The starting design was a 123-residue nanobody, modelled with all three CDR loops against the strands and helices of its target, a HicB-like antitoxin domain-containing protein.

Target sequence: MENKTFTAVIHREDNLFVAECPEVGTISQGASIDEALENLKEATELYLEDFPMPQTGKPFITTFDTVSHG

Starting nanobody: EVKLVESGGGLVQPGGSLRLSCAASGGTFSKYVMGWYRQTPGKQRDLVADILTERYTNYGDSVKGRFTISRDNTKNTVYLQMNSLKPEDTAVYYCARSDYGILGGGPSSYAYWGQGTQVTVSS

A model of the two together, with the target as the first chain:
Amino acid sequence: MENKTFTAVIHREDNLFVAECPEVGTISQGASIDEALENLKEATELYLEDFPMPQTGKPFITTFDTVSHG
Amino acid sequence: EVKLVESGGGLVQPGGSLRLSCAASGGTFSKYVMGWYRQTPGKQRDLVADILTERYTNYGDSVKGRFTISRDNTKNTVYLQMNSLKPEDTAVYYCARSDYGILGGGPSSYAYWGQGTQVTVSS
Repeated sequence: MENKTFTAVIHREDNLFVAECPEVGTISQGASIDEALENLKEATELYLEDFPMPQTGKPFITTFDTVSHG
Repeated sequence: EVKLVESGGGLVQPGGSLRLSCAASGGTFSKYVMGWYRQTPGKQRDLVADILTERYTNYGDSVKGRFTISRDNTKNTVYLQMNSLKPEDTAVYYCARSDYGILGGGPSSYAYWGQGTQVTVSS
């Protein structure tokens, strides 16, 4: 049995955190990063019970900066 | 138990405004995507708007710029402000809650539905 790994992208919005899973398209929120992540995990697990999807491997994750000129 | 109760529907003239409310009970409100759908006889339910937060919203193309979805998590209520109403906006409007957390999904992404409130736009 192999664990399936999904990505959570989390950012702060005012007084809450929004968590998105780009592989599945699920989204949730919480009052803390941990809460938002747990809520996203719960929603994603429920979705996958009804709409299973194959997973081809772990994602490579990075960030990049852009230059913005006024 | 999850219960969604719509209110605010009615008869209005073209160009008028209505504000729909949906009171939710039965669990934590703030973490769920909430939506408004509408249906005319013989047609499928169409997305009007959905929301996770004030900055994470979607609108159907025919209502963009005229309708605004909002929510008040302290009152467990989601709202739909409908401005510049047209006869083609006539429909039963349903409030819905998605446990999957899908924005912009179809009706199958919503687990709970209210009983609907009629909006009629007629002169």

No experiments stand behind the structures or binding outcomes here; all are computed predictions. Residues are numbered sequentially along each chain, not by an antibody scheme.

In CDR1, Lys31 formed a salt bridge with target Glu42. In CDR2, Leu52 and Tyr56 covered the target's strands around Ile27. In CDR3, Tyr100 lay against a target helix, while Gly101 made a backbone-to-backbone hydrogen bond with target Ile27. Each variant was built on the best design so far, called the parent.

The first variant combined T53S and D99W. Thr53 had packed against and hydrogen-bonded to target Glu13, while Asp99 had grazed target Ala43 and Leu46. Relative to the parent, the pair raised predicted affinity and was carried forward. Ser53 kept the hydrogen bond, Trp99 only brushed target Leu46, and the binder's Val33 and Leu52 gained contacts with target Ile27 and Gln29, respectively. The loops may have settled better, though neither change was isolated.

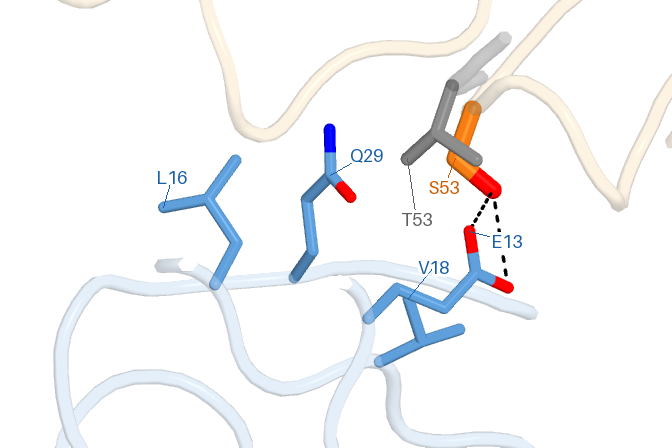
T53S beside target Glu13 and Val18, with the old side chain gray, the new one orange and target residues blue. In every panel, a dashed line is a polar contact in that particular model; the text follows the consensus of the predictions, so the two can differ.

Next came S30L and K31R. Ser30 had hydrogen-bonded to target Gln29, and Lys31 had contacted target Ser28, Asn39 and Glu42. Predicted affinity stood about level with that of the parent, which stayed. Leu30 added packing against target Leu16, Gln29 and Gly30, and Arg31 added a hydrogen bond to target Asn39. These contacts did not explain the lack of gain.

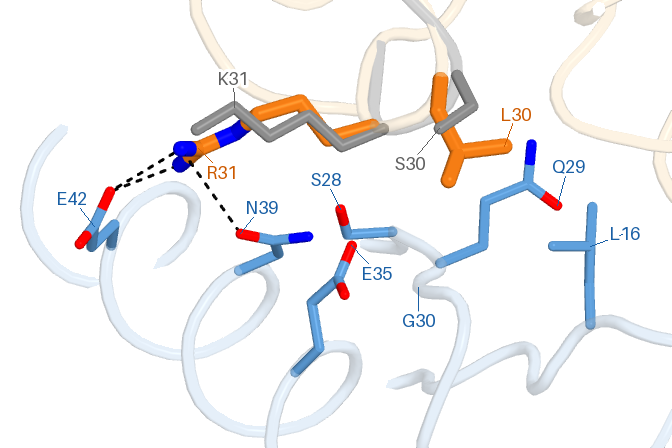
S30L and K31R with target Leu16, Gln29, Asn39 and Glu42.

R55K and Y100R replaced an arginine resting on target Glu13 and a tyrosine against target Leu46, Tyr47, Asp50 and Phe51. Following these changes, predicted binding was greatly reduced, and no reliable bound arrangement emerged. Arginine may have suited that largely hydrophobic patch poorly, although R55K could have contributed.

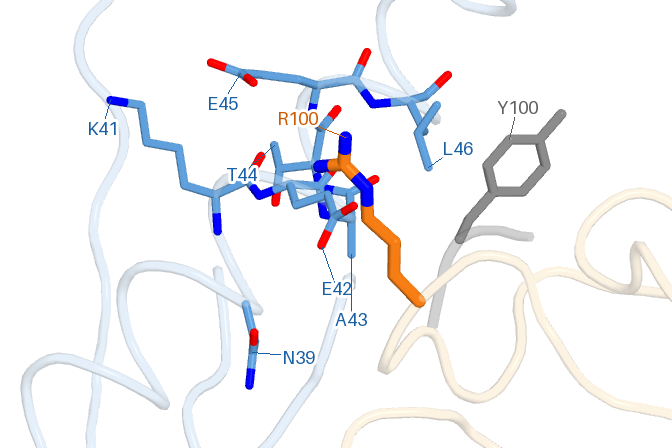
Y100R laid onto the parent's pose, near target Glu42, Ala43 and Leu46.

S30L returned alongside S109P. Ser30 had bonded through its backbone to target Gln29, while Ser109 had no lasting target contact. With both changes, the nanobody was expected to bind better, and it became the parent. Leu30 again covered target Leu16, Gln29 and Gly30, and Pro109 remained unengaged. Proline might have stiffened CDR3, but its share could not be separated from that of the leucine.

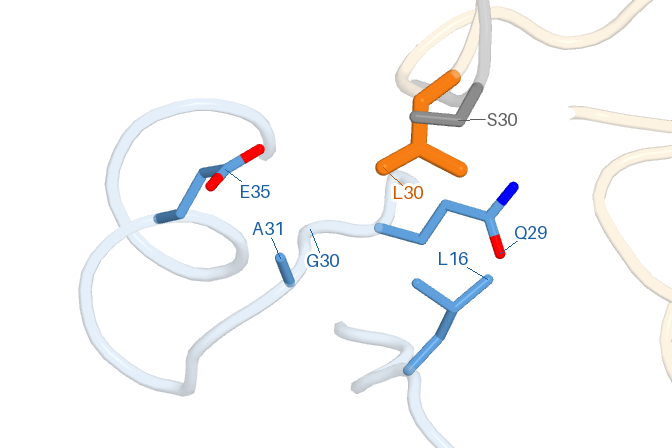
S30L with target Leu16, Gln29 and Gly30.

Another variant carried Y56F, Y100R and I102T. Tyr56 had hydrogen-bonded to target Glu20, Tyr100 had covered the patch around target Tyr47, and Ile102 had touched target Thr26 and Tyr47. The predicted effect was much weaker binding. The nanobody could not be placed confidently, plausibly because it lost a bonding hydroxyl and two hydrophobic supports together.

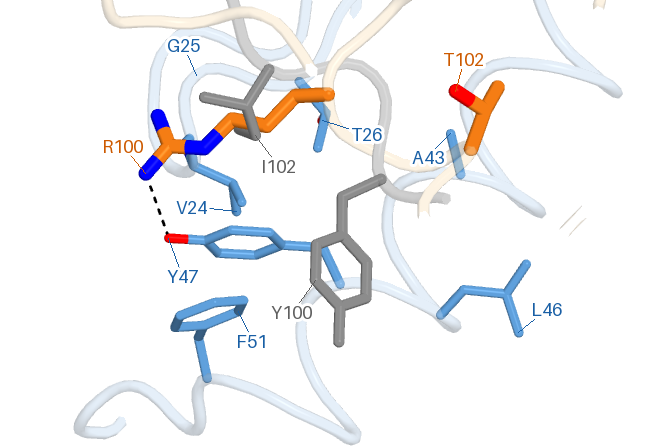
Y100R and I102T with target Thr26, Leu46, Tyr47 and Phe51.

T28N, K31R and W99D followed. Thr28 had no steady partner, Lys31 had paired with target Glu42, and Trp99 by now rested on target Leu46. The calculation suggested better binding, and all three were kept. Asn28 hydrogen-bonded to target Glu35, while Arg31 retained the salt bridge and extended its packing to target Glu42 and Ala43. The restored Asp99 made only glancing contact. CDR1 seemed the likelier source of the gain, although K31R had brought none in its earlier pairing.

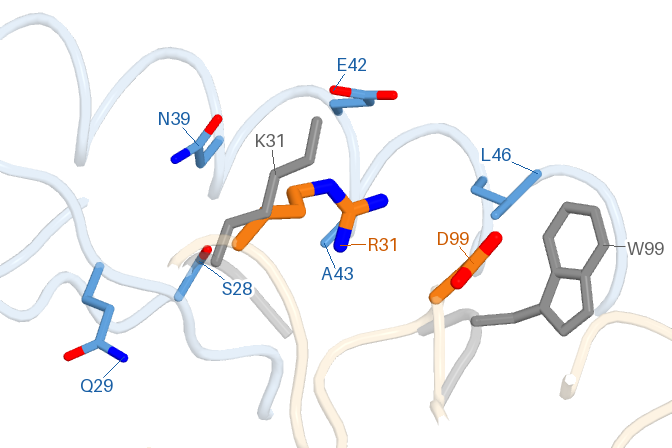
K31R and W99D with target Asn39, Glu42, Ala43 and Leu46.

N28H, R31F and G101L came together. Asn28 had bonded to target Glu35, Arg31 to target Glu42, and the Gly101 backbone to target Ile27. Against the parent, the changes lowered predicted affinity sharply and left no dependable model of the complex. Phenylalanine could not form the salt bridge, and leucine may have crowded the spot where glycine approached the target strand.

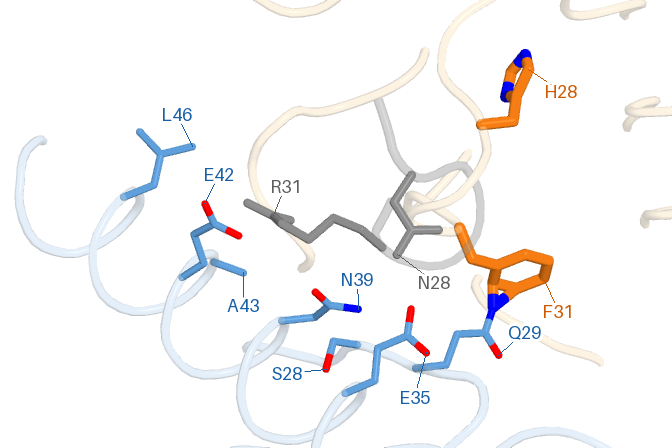
R31F and N28H with target Glu35, Asn39 and Glu42.

L52F and Y56L altered CDR2, where Leu52 had lain along target Ile27, Ser28 and Gln29, and Tyr56 over target Val18, Glu20 and Ile27. Computed affinity stood far below the parent's. Phe52 reached target Val18, but Leu56 retained only target Ile27, and CDR1 lost contacts too. Leucine probably lacked the reach and hydroxyl that made tyrosine useful, and the bulkier Phe52 may have shifted the fit.

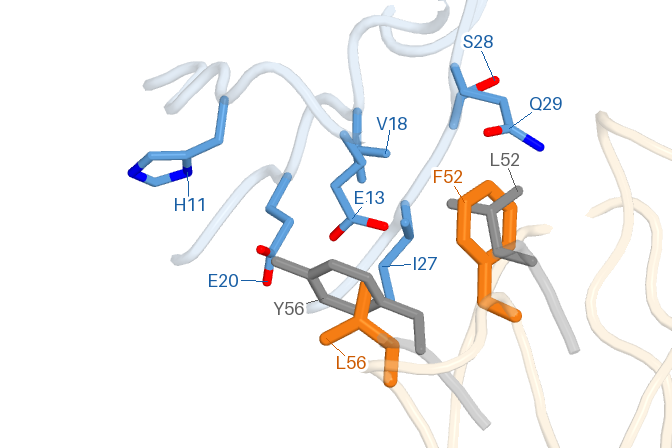
L52F and Y56L with target Val18, Glu20 and Ile27.

L52V, S53I and Y100W replaced residues that had met target Ile27, Glu13 and the Tyr47 patch, respectively. Afterward, modelled binding was greatly reduced, with no trustworthy placement. Isoleucine could not supply serine's side-chain hydrogen bond, and valine and tryptophan may have been poorly sized for their sites.

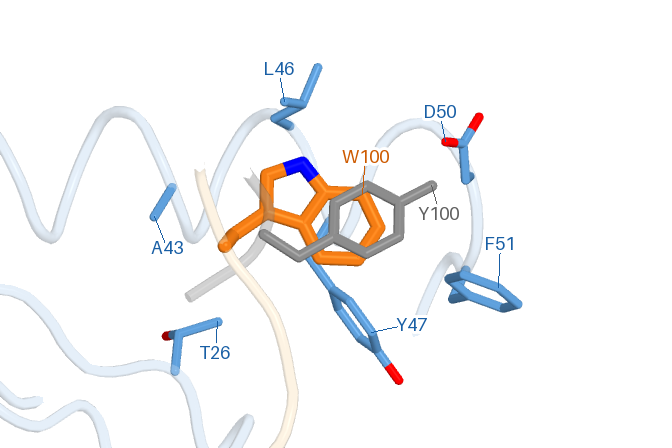
Y100W laid onto the parent's pose, near target Leu46, Tyr47, Asp50 and Phe51.

L52Y was paired with Y110R. Leu52 had rested on the target strand, while Tyr110 had skimmed target Asp50. This variant was expected to bind far worse. Tyr52 added a hydrogen bond to target Gln29, and Arg110 formed salt bridges with target Glu49 and Asp50, but the binder's Arg31 and Val33 lost contacts. The larger ring may have displaced CDR1, at a cost the new bonds could not repay.

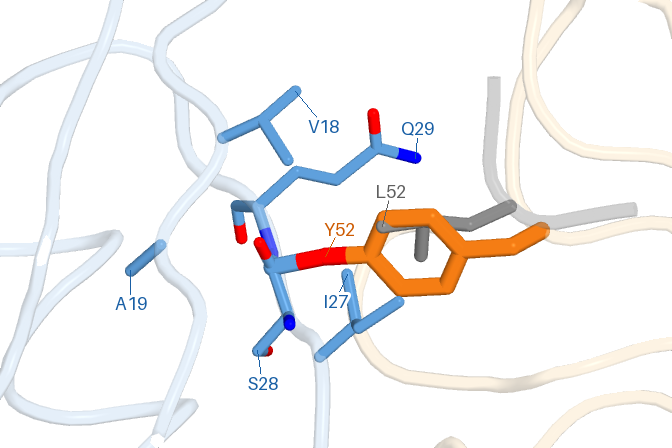
L52Y with target Val18, Ile27, Ser28 and Gln29.

R31K and S53T restored two starting residues. Arg31 had spanned target Asn39, Glu42 and Ala43, and Ser53 had bonded to target Glu13. The predicted effect was weaker binding. The salt bridge and the Glu13 bond survived, but Lys31 packed only against target Asn39, and Asn28 lost target Glu35. Arginine's shape may have mattered beyond its charge, though Thr53 could have shared the blame.

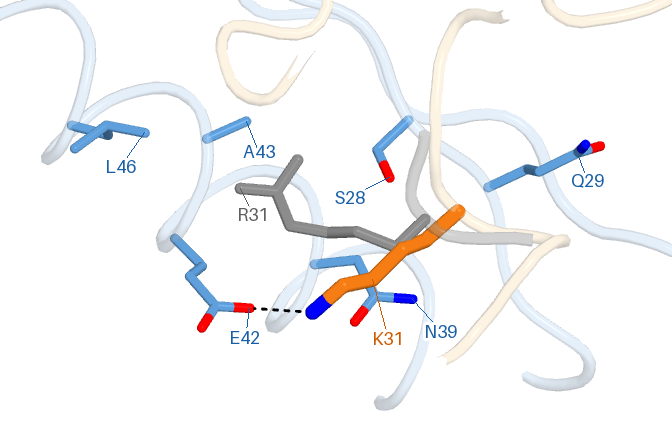
R31K with target Asn39, Glu42 and Ala43.

Then came R31N, Y56S and D99W. Arg31 had engaged target Glu42, Tyr56 target Glu20, and Asp99, faintly, target Ala43 and Leu46. The calculation suggested much poorer binding and gave no convincing complex. The shorter Asn31 and Ser56 probably sacrificed charge pairing and packing; Trp99 had been tolerated before.

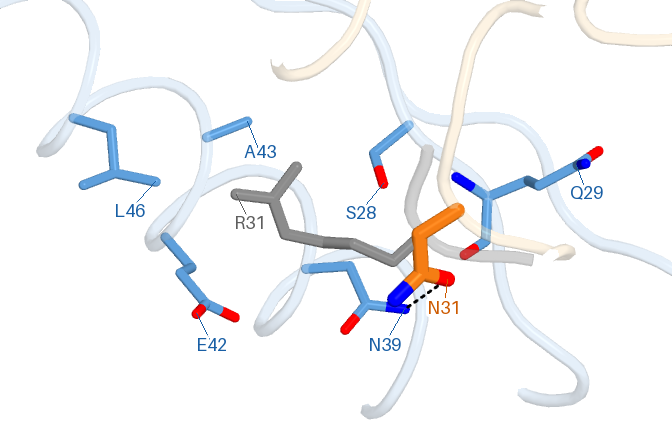
R31N with target Ser28, Asn39 and Glu42.

R31H, Y100H and Y110H placed histidines where the old side chains had met target Glu42, the Tyr47 patch and, lightly, target Asp50. They lowered predicted affinity steeply from the parent's. His100 and His110 preserved the tyrosines' contacts, whereas His31 lost the salt bridge and Asn28 its hydrogen bond. That pointed to CDR1 as the likelier cause.

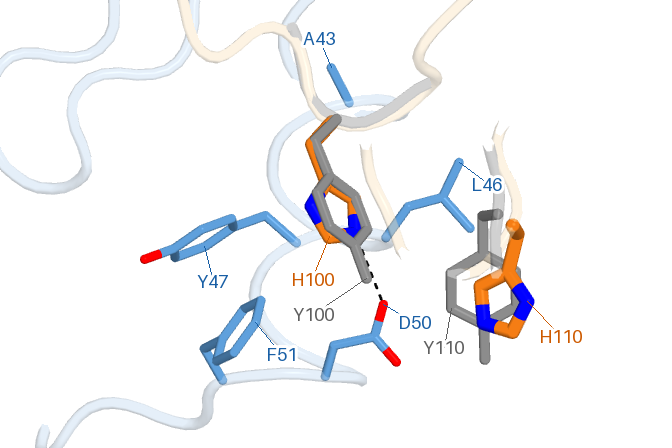
Y100H and Y110H with target Leu46, Tyr47, Asp50 and Phe51.

L30F and R31I changed neighbors that had covered target Leu16, Gln29 and Gly30, and the target helix around Glu42. Predicted affinity stood far below the parent's, and the binding geometry was uncertain. Losing the positive charge was a plausible cause, perhaps compounded by the bulk of Phe30.

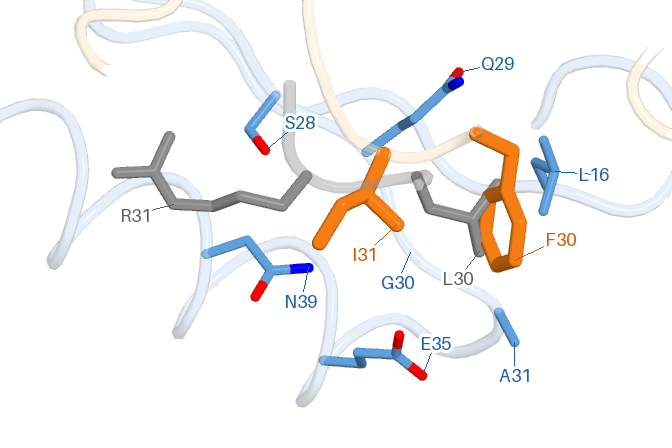
L30F and R31I with target Leu16, Gln29, Gly30 and Asn39.

R31Y and I102W replaced the partner of target Glu42 and an isoleucine nestled against target Gly25, Thr26 and Tyr47. Following these changes, computed binding was greatly reduced, and no contacts could be reliably assigned. Tryptophan may have overfilled its site while tyrosine gave up the charge pair.

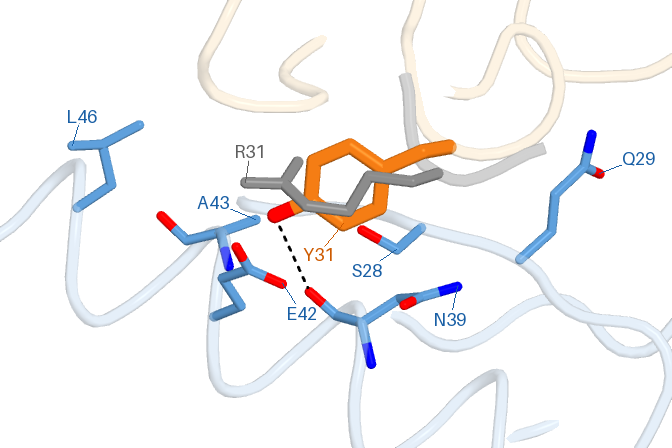
R31Y with target Asn39, Glu42 and Ala43.

Another variant combined N28S, V33Y and L52I. Asn28 had bonded to target Glu35, and Val33 and Leu52 had both leaned on target Ile27. The nanobody was expected to bind worse. Ser28 found no steady partner, Tyr33 only grazed target Ile27, and Gly101 lost its backbone bond, although Ile52 kept leucine's contacts. Serine was probably too short, and the tyrosine may have nudged CDR3 aside.

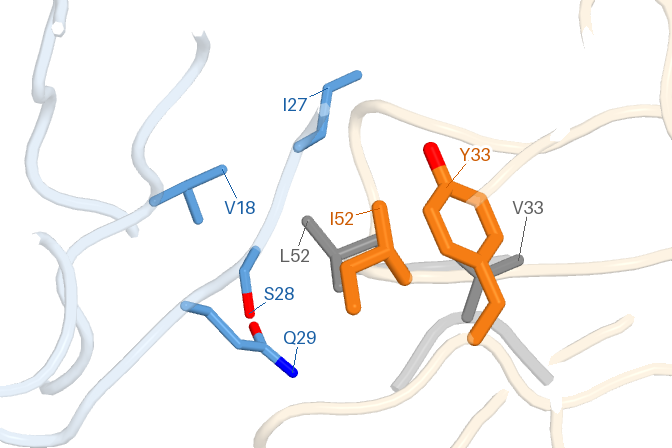
L52I and V33Y with target Val18, Ile27 and Gln29.

R31Y was also tried with L52Q. Arg31 had lain along the target helix and Leu52 along the target strand. The predicted effect was weaker binding. Tyr31 kept the packing but traded the salt bridge for a hydrogen bond to the backbone of target Ala43. Gln52 added hydrogen bonds to target Ile27 and Gln29, while the binder's Val33 and Arg55 lost packing. The new polar contacts apparently did not offset the losses.

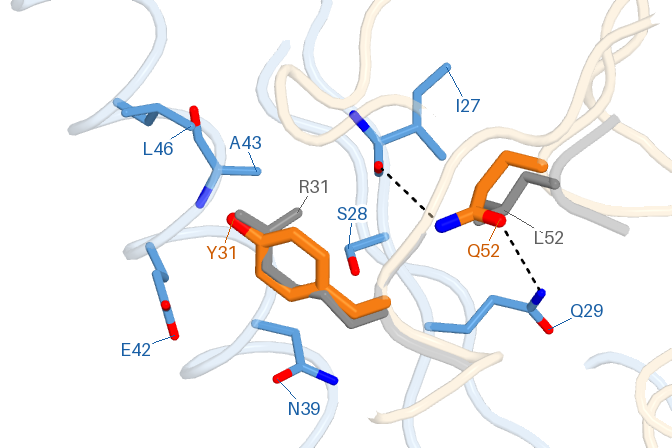
R31Y and L52Q with target Ile27, Gln29, Glu42 and Ala43.

R31T, D99L and L103W followed. Arg31 had paired with target Glu42, Asp99 had brushed target Ala43 and Leu46, and Leu103 had rested on target Ile27. The calculation suggested far poorer binding, without a credible bound arrangement. Threonine lacked arginine's reach and charge, and tryptophan may have crowded the strand, but no single cause could be separated.

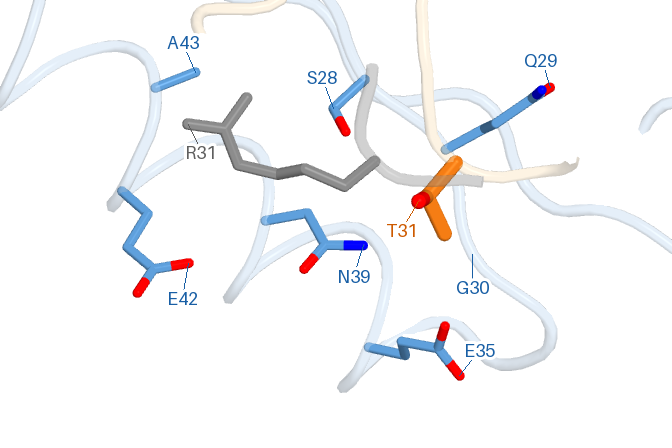
R31T with target Ser28, Asn39, Glu42 and Ala43.

The best design overall was the sixth variant, which differed from the start by T28N, S30L, K31R, T53S and S109P. It was predicted to bind far better than the starting nanobody, through a confidently modelled interface.

Final nanobody: EVKLVESGGGLVQPGGSLRLSCAASGGNFLRYVMGWYRQTPGKQRDLVADILSERYTNYGDSVKGRFTISRDNTKNTVYLQMNSLKPEDTAVYYCARSDYGILGGGPSPYAYWGQGTQVTVSS

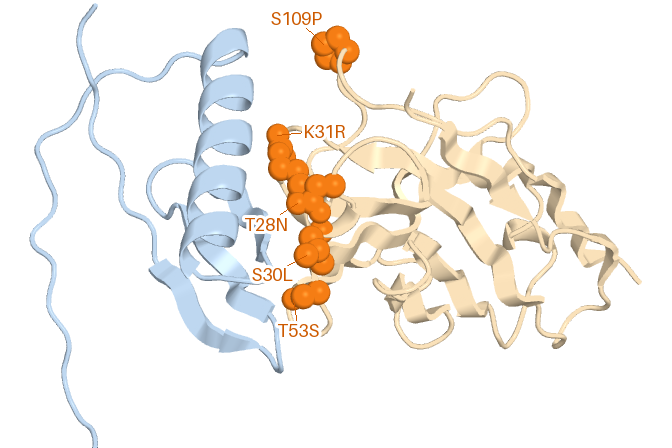
The whole final complex, with the target pale blue, the binder pale orange and the side chains that differ from the start as orange spheres.

The predictions favored a binder that covered the target's Ile27 strand and Tyr47 patch while offering polar partners to the surrounding acidic residues. In CDR1, that meant Asn28 for target Glu35, hydrophobic Leu30 near target Leu16, a compact Val33, and the long, positive Arg31 for target Glu42. In CDR2, it meant a medium-sized hydrophobic Leu52, a small hydroxyl at position 53 for target Glu13, and Tyr56 for packing and a bond to target Glu20. In CDR3, it meant aromatic Tyr100, Gly101 for close backbone pairing, and aliphatic Ile102 and Leu103.

The predictions disfavored variants that removed the charge at binder position 31, shortened Tyr56, put arginine at 100, or introduced large rings at 30, 33, 52, 102 or 103. Because every variant carried several changes, these preferences remained inferences, but extra contacts were generally not favored when they came at the expense of the existing ones.